Researcher: How does a nanobody grip a site that combines a helix, an exposed strand edge and an arginine-bearing loop? It has to satisfy backbone hydrogen bonds, cover nonpolar patches and accommodate positive charge. The target is UPF0234 protein HYT90_04135, from unclassified Candidatus Omnitrophota.

Target sequence: MSDAHSFDIVSKVNLQELRNALQQAQKEVATRFDFRGSRAGIAFEESPPVVKLTADQPAQLKGVLDVLQGKMAKRGVPLNAFRWDPPDTLPGGGAKQQGHLQQGLSTEHARDIVATIKALGLKVQPRIDGDAVRVSAKAIDDLQTVIQAVRAKGFPVPLQFENYR

Starting nanobody: QVQLAETGGGLVQPGGARTLSCAASESISSFSSMGWYRQAPGKPRELVAEITSEGSTEYGDSLKGRFTISRDNAANTVNLQMNNLAPEDTALYYCNAKRLTPLEYRPYWGQGTQVTVSS

Folding the sequences together gives this model.
């Protein structure tokens, strides 16, 4: 048994709440007066997990995105769960945009988290473990400092701290 | 690919009546709703009438009472009965169908049929 304490840093998105937010957004886009007479639409593909937005023009596309993000916020789904490509305009005057769901820590984000922790100069041992980062230390106060520093860094993905030992 | 075909347009005298019909390349029961929009020159496209797969109807604010939307599942059409037509009803009339599933919302549009009410 270890005499050290530990926790995991993970990135999780509640997929059921995301699907609920999408359905609410889709229903609003289908019925709202400023969208219902247009090409405005929302689709979600599951493999790979991608949201696809369509509209008659870029200004309307922003409106479709705002509806989706509003439903996500109401359901507690982090807006940074998606990484958005730049919007695209189509030759026929339409517009589209794709958002890529970020589930689990990427190798890049995991490495950035480890570097942030190491820069603190604390007696802590961060380790990449699959799509998570495990942090071990003898002092609980040092682990609390790590949590605060990682939160303050403002990573572009949702983060949870779990599996305390 | 979903295709929608409008028929029944043309020239009509003021006070006259006309029925527009929209045929779909798929069963109309596969859509969450179908309806009609219109666009007069220089004006934005506006809702005329919409009917859900469950039979609920909605009409544009200024059109209620003169126009009636209905489904004909046997003919696989959605029809718009227009009565007491006036010059302000002159427009290109578009059929619309909406598919709403747990994973997507997607609208479909026809090419339109012209209704012209001569003075």
């Amino acid at each position: 048994m270890s005499d050290a304490h530990s926790f995991d840093i993970v990135s999780k998105v509640n997929l059921q709440e995301l699907r609920n937010a999408l359905q609410q957004a889709q229903k609003e886009v289908a019925t709202r007066f400023d969208f219902r007479g247009s090409r405005a639409g929302i689709a979600f593909e599951e493999s790979p997990p991608v949201v696809k937005l369509t509209a008659d023009q870029p200004a309307q596309l922003k409106g479709v995105l705002d509806v989706l993000q509003g439903k996500m916020a109401k359901r507690g789904v982090p807006l940074n769960a998606f990484r958005w490509d730049p919007p695209d305009t189509l030759p026929g005057g339409g517009a589209k945009q794709q958002g890529h769901l970020q589930q689990g820590l990427s190798t890049e984000h995991a490495r950035d988290i480890v570097a942030t922790i190491k820069a603190l100069g604390l007696k802590v041992q961060p380790r990449i473990d699959g799509d998570a980062v495990r942090v071990s230390a003898k002092a609980i106060d040092d682990l609390q400092t790590v949590i605060q520093a990682v939160r303050a860094k403002g990573f572009p993905v949702p983060l949870q701290f779990e599996n305390y030992r | 690919q979903v295709q929608l075909a409008e028929t029944g347009g043309g020239l009509v005298q003021p006070g006259g009546a006309r029925t527009l019909s929209c045929a779909a390349s798929e069963s109309i029961s596969s859509f969450s709703s179908m309806g009609w929009y219109r666009q007069a020159p220089g004006k934005p496209r506006e809702l005329v009438a919409e009917i859900t797969s469950e039979g609920s109807t909605e009409y544009g604010d200024s059109l209620k009472g003169r126009f009636t939307i209905s489904r004909d599942n046997a003919a696989n059409t959605v029809n718009l009965q227009m009565n007491n037509l006036a010059p302000e009803d002159t427009a290109l009339y578009y059929c619309n169908a909406k598919r709403l599933t747990p994973l997507e919302y997607r609208p479909y549009w026809g090419q339109g049929t012209q209704v012209t009410v001569s003075s």

Modeller: Every structure and binding outcome here is computed rather than measured. Numbering is sequential along each chain, not by antibody convention.

Initially, the binder's CDR3 pairs its backbone with the target strand at I42 and F44 and lies against helix residues Q26, V29 and A30. Binder E50 and E58, in CDR2, form salt bridges with R36 in the target loop, while framework residues Y37 and W109 rest against target G37.

Researcher: The first round makes L103F and P107G in the binder's CDR3. What happens?

Modeller: Predicted affinity is far lower. Binder L103 hydrogen-bonds through its backbone to target Q26 and F44, and P107 rests against target R39. The variant cannot be placed reliably. Glycine may loosen the loop, but neither mutation is isolated. The starting sequence remains the working design.

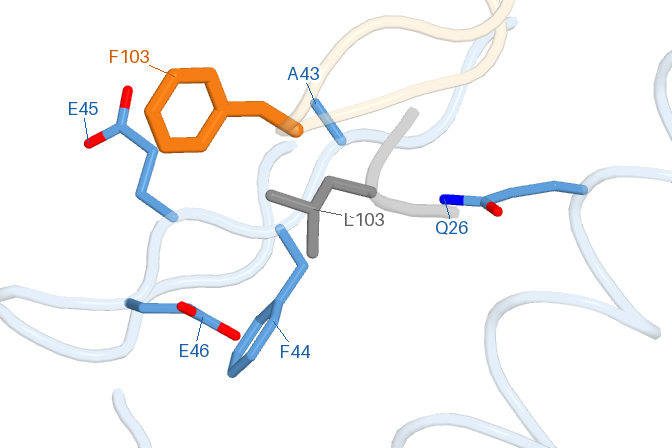
L103F overlaid on the earlier pose near target Q26, A43 and F44, with the old side chain gray, the new one orange and target residues blue. Only one of the repeated predictions is pictured each time, with dashes for its possible hydrogen bonds; the description keeps to bonds found in a majority of the models.

Researcher: What about L103Y alone?

Modeller: It is predicted to be advantageous and enters the working design. Tyrosine keeps leucine's backbone hydrogen bonds to target Q26 and F44, so the contacts do not explain the gain. The position evidently has room for an aromatic ring.

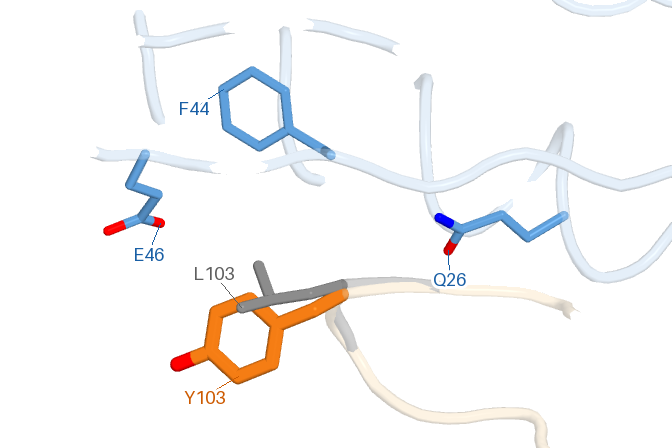
L103Y beside target Q26, F44 and E46.

Researcher: And K98R with E104T, both in CDR3?

Modeller: Computed binding goes up, and both are kept. Binder K98 hydrogen-bonds to the backbone of target R36 in the preceding design; arginine bonds to that of A30 instead, still near R36's positive charge. Binder T104 retains the packing against target A43 and adds hydrogen bonds to the F44 backbone and, through its own backbone, to Q26.

Nearby, binder T101 gains a backbone bond to target Q26, while Y103 trades its backbone bonds for packing against target R19 and L22. The loop seems to settle differently, though neither mutation can take sole credit.

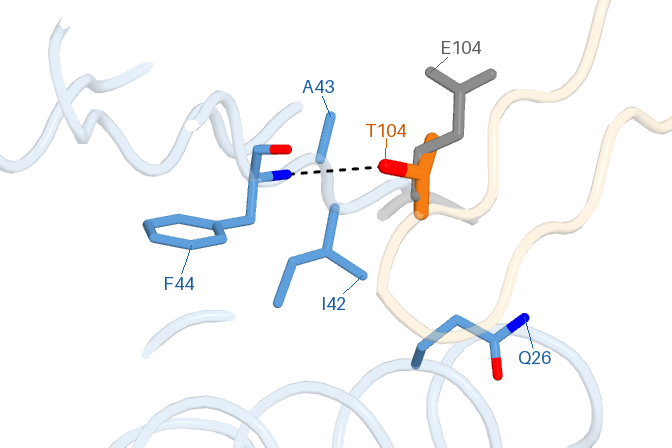
E104T with target Q26, I42, A43 and F44.

Researcher: How do S32N in CDR1 and T101Q in CDR3 fare together?

Modeller: The pair is predicted to be tolerated, with about the same binding, and the working design stays unchanged. Neither residue at 32 touches the target steadily. Position 101 keeps its bond to target Q26, which uses backbone atoms that both threonine and glutamine offer.

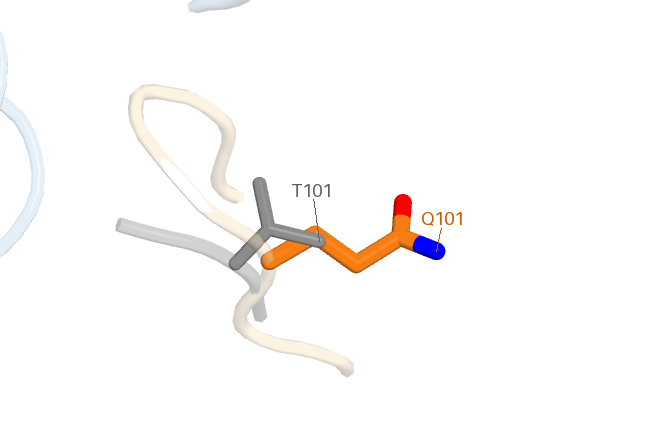
T101Q, with no target residue close enough to draw.

Researcher: What does L100I do in CDR3?

Modeller: That variant is predicted to bind far worse and is dropped. Leucine only grazes target Q26 and A30, and isoleucine yields no dependable bound structure. Such light contact hardly explains the loss; branching closer to the backbone might disturb the loop in this sequence context.

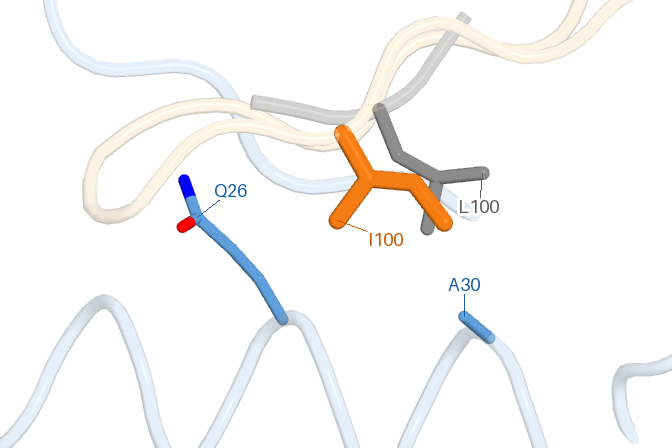
L100I near target Q26 and A30.

Researcher: And T104P in the same loop?

Modeller: Computed binding goes down sharply, so threonine stays. It touches target A43 and hydrogen-bonds to Q26 and F44, whereas the proline variant has no trustworthy placement. Proline lacks both a hydroxyl and a backbone NH, and its ring may impose an unsuitable shape beside the strand.

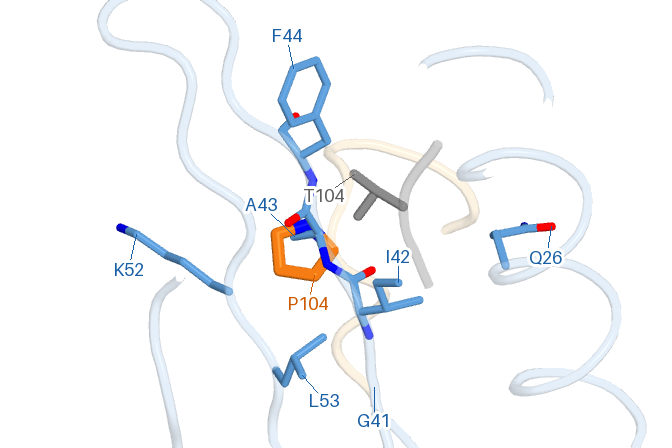
T104P overlaid on the earlier pose near target Q26, I42, A43 and F44.

Researcher: What happens with the binder's S32N by itself?

Modeller: Predicted affinity is much lower, and serine is retained. It has no lasting target contact, and the variant's position is uncertain. The contacts do not explain why S32N is tolerated alongside T101Q but not alone.

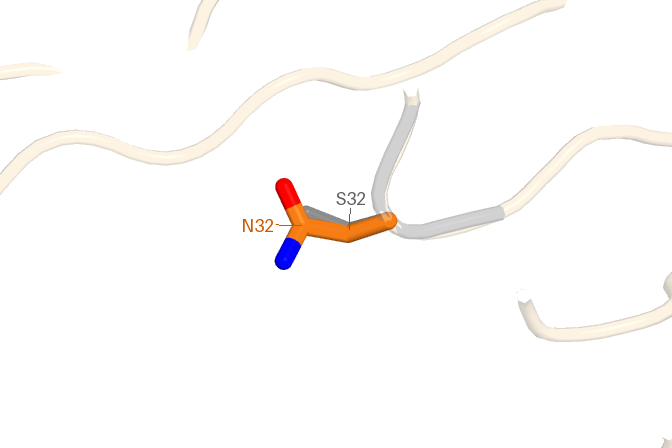
S32N overlaid on the earlier pose, with no target residue close enough to draw.

Researcher: Back in CDR3, what about T104L?

Modeller: It is predicted to be severely damaging and is not kept. No reliable complex emerges. Leucine could in principle cover target A43, but its side chain cannot hydrogen-bond to the F44 backbone. Since glutamate and threonine both support a modelled interface, polarity may matter here.

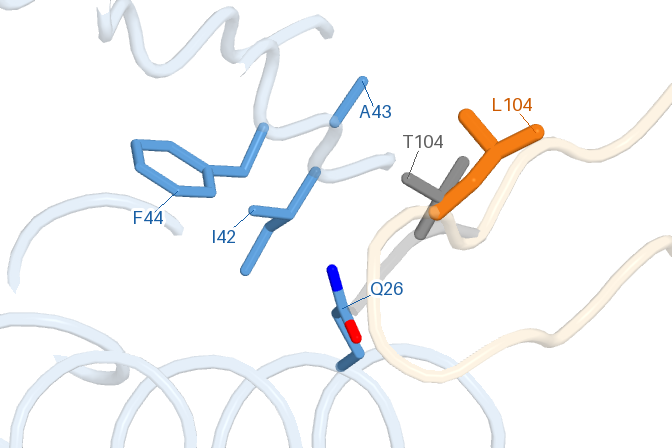
L104 replacing threonine (T104L) beside target Q26, I42, A43 and F44.

Researcher: This round combines R99L and L100I in CDR3. What is the result?

Modeller: The pair is predicted to bind better, and both join the working design. Position 99 has no steady target contact before or after, and I100 brushes target Q26 and A30 as leucine does. Binder P102 gains a backbone bond to target Q26 as T104 loses its own, and Y103 regains backbone pairing with target F44.

Because L100I alone is so unfavorable, R99L makes the difference in this background, perhaps by changing the loop's preferred shape. Its effect without I100 is unknown.

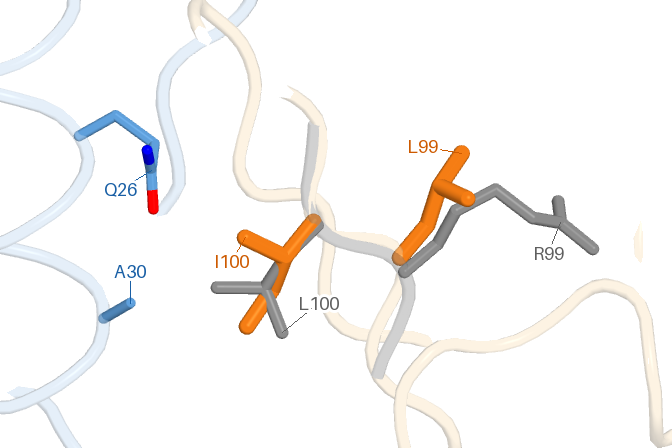
R99L and L100I with target Q26 and A30.

Researcher: How about T104K with P107T in that loop?

Modeller: Computed binding goes down steeply, and neither is kept. Binder T104 contacts target A43 and F44, while P107 lies against R39 and A40; the variant's contacts cannot be assigned. Losing threonine's short hydrogen-bonding side chain or proline's rigidity could each contribute.

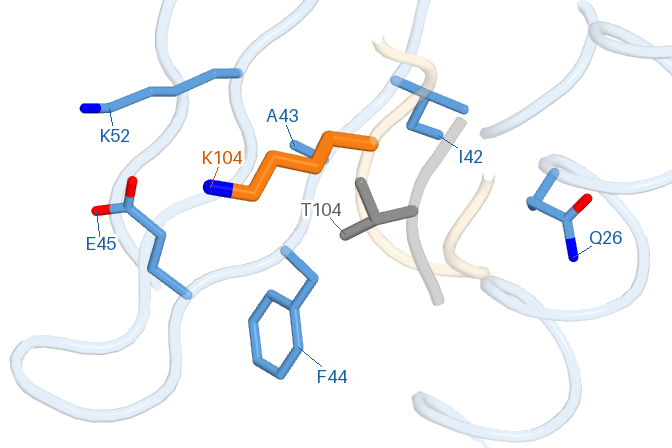
T104K overlaid on the earlier pose near target A43, F44, E45 and K52.

Researcher: And E58R in CDR2 with Y103V in CDR3?

Modeller: Predicted affinity is lower, so the working design stands. Arginine replaces a salt bridge to target R36 with a nearby like charge, and R36 also loses its bonds to binder Y37 and E50. Valine keeps the backbone pairing and the packing against target R19, L22 and F44, but no longer reaches Q23. Binder P102 loses its bond to Q26 too. Repulsion is a plausible cause, though reduced packing may share the blame.

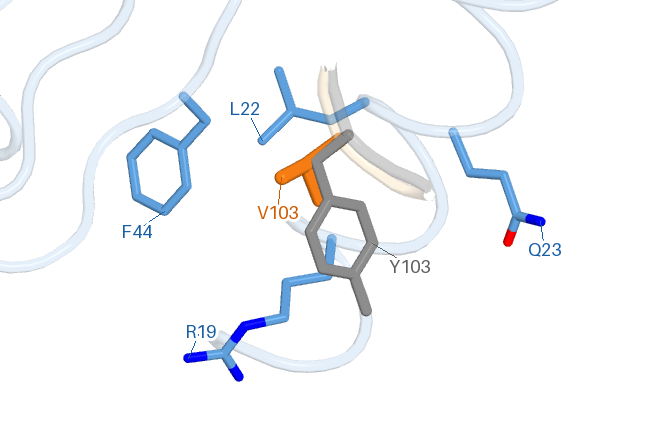
Y103V with target R19, L22, Q23 and F44.

Researcher: What if the binder takes E58Q together with R106F in CDR3?

Modeller: It is predicted to bind worse, and both are discarded. Neutral glutamine only skims target R36. Binder R106 lies against target A43 and forms a salt bridge with E45, whereas phenylalanine contacts T54 instead. Binder Y105 gains packing against target Q26, but T104 loses its bond to F44. The new packing apparently fails to repay the lost polar interactions.

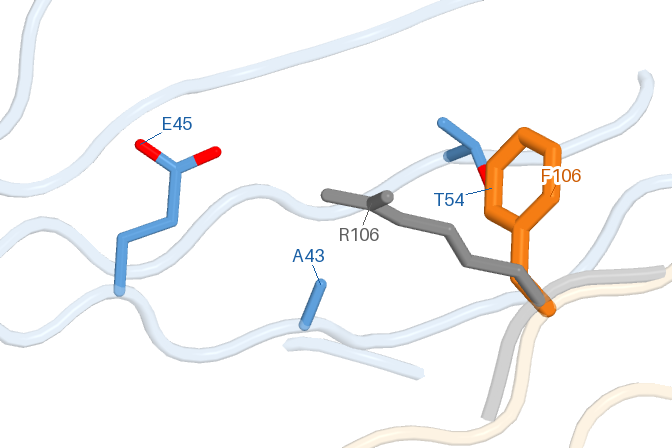
R106F with target A43, E45 and T54.

Researcher: What follows from Y103I and Y105V in CDR3?

Modeller: Together they are predicted to be highly damaging, so both tyrosines stay. Binder Y103 covers target R19, L22, Q23 and F44, while Y105 covers V29 and A30 and pairs with the I42 backbone. The variant has no convincing bound arrangement. Smaller branched side chains may fail to reach from strand to helix.

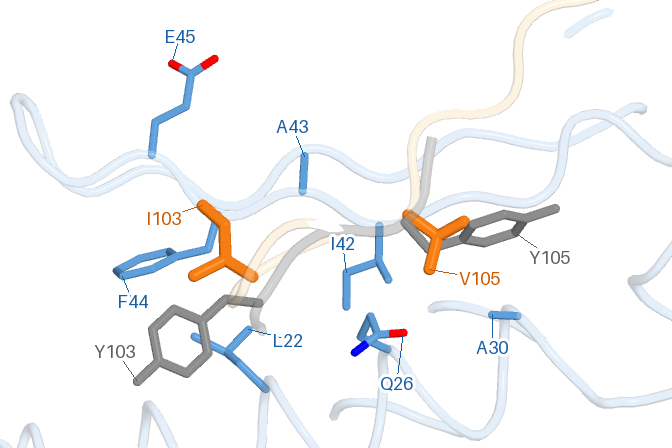
Y103I and Y105V overlaid on the earlier pose near target L22, Q26, A30, I42 and F44.

Researcher: And the binder mutations T101G and Y105I?

Modeller: Predicted affinity is far lower, and neither carries forward. With the variant's placement uncertain, so is the fate of T101's bond to target Q26 and Y105's helix packing. Added flexibility, loss of the ring, or both could be responsible.

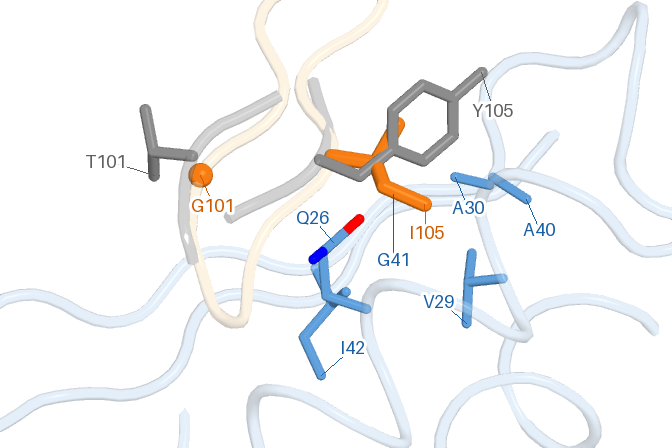
T101G and Y105I overlaid on the earlier pose near target Q26, V29, A30 and I42.

Researcher: How does R98L with Y105F in CDR3 compare?

Modeller: Computed binding goes down heavily, leaving the working design unchanged. There is no dependable complex to inspect. Leucine removes a positive charge near target R36, but also the side chain that bonds to the A30 backbone. Phenylalanine keeps the ring but loses the hydroxyl. Their effects cannot be separated.

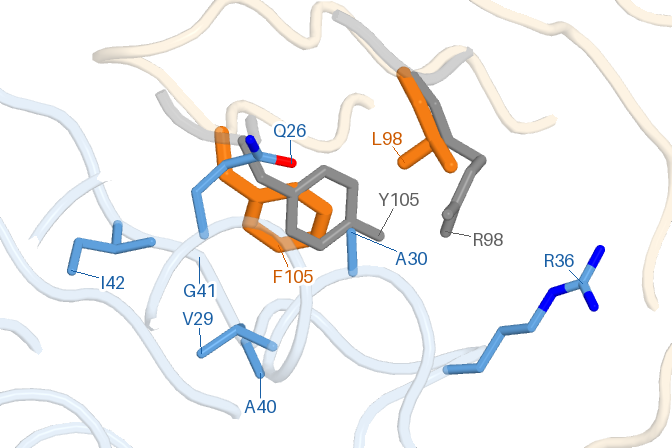
R98L and Y105F overlaid on the earlier pose near target V29, A30, R36 and I42.

Researcher: What about I100S and P107N in the same loop?

Modeller: This variant is predicted to bind much worse and is set aside. Binder I100 lightly touches the target helix and P107 sits against target R39 and A40, but their replacements cannot be located reliably. These polar residues may give the loop less structural support.

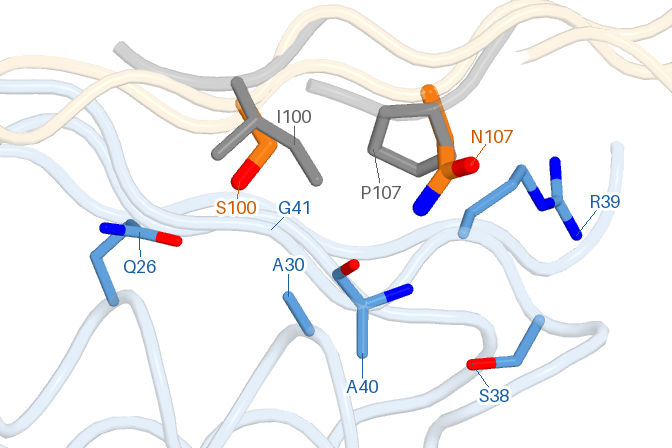
I100S and P107N overlaid on the earlier pose near target Q26, A30, R39 and A40.

Researcher: And the binder's Y105T alone?

Modeller: It is predicted to be severely damaging, and tyrosine stays. No credible bound structure results. Threonine has a hydroxyl and could in principle pair with the target I42 backbone, which suggests that tyrosine's reach and packing against V29 and A30 matter.

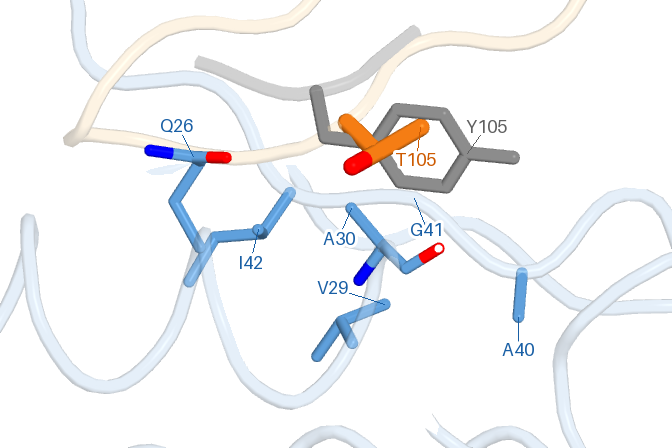
Y105T overlaid on the earlier pose near target Q26, V29, A30 and I42.

Researcher: Which design comes out best overall?

Modeller: The one carrying K98R, R99L, L100I, L103Y and E104T, whose predicted affinity is far higher than the starting nanobody's.

Final sequence: QVQLAETGGGLVQPGGARTLSCAASESISSFSSMGWYRQAPGKPRELVAEITSEGSTEYGDSLKGRFTISRDNAANTVNLQMNNLAPEDTALYYCNARLITPYTYRPYWGQGTQVTVSS

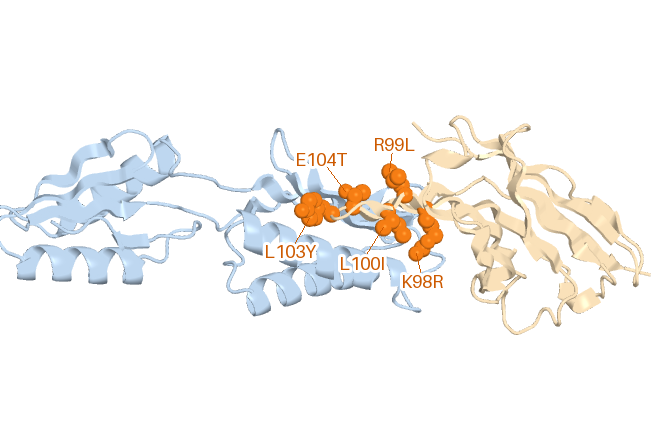
The whole final complex, with the target pale blue, the binder pale orange and side chains that differ from the start as orange spheres.

Researcher: What does this target want from a binder?

Modeller: The predictions favor a CDR3 that pairs with the target strand while covering the helix. That means tyrosines at binder positions 103 and 105, with a small hydrogen-bonding threonine between them. The backbones of binder T101 and P102 engage target Q26, R98 bonds to target A30, and a positive R106 meets target E45.

At the target loop, they favor acidic binder residues at 50 and 58 around R36, supported by binder Y37, with P107 and W109 packing alongside.

They disfavor shrinking binder Y105 or putting proline or leucine at 104. Removing the acid at 58 or the proline at 107 also looks risky, though that evidence comes only from paired mutations. Positions with little target contact need judging in context: the predictions favor isoleucine at 100 with leucine at 99, but strongly disfavor it beside the original arginine.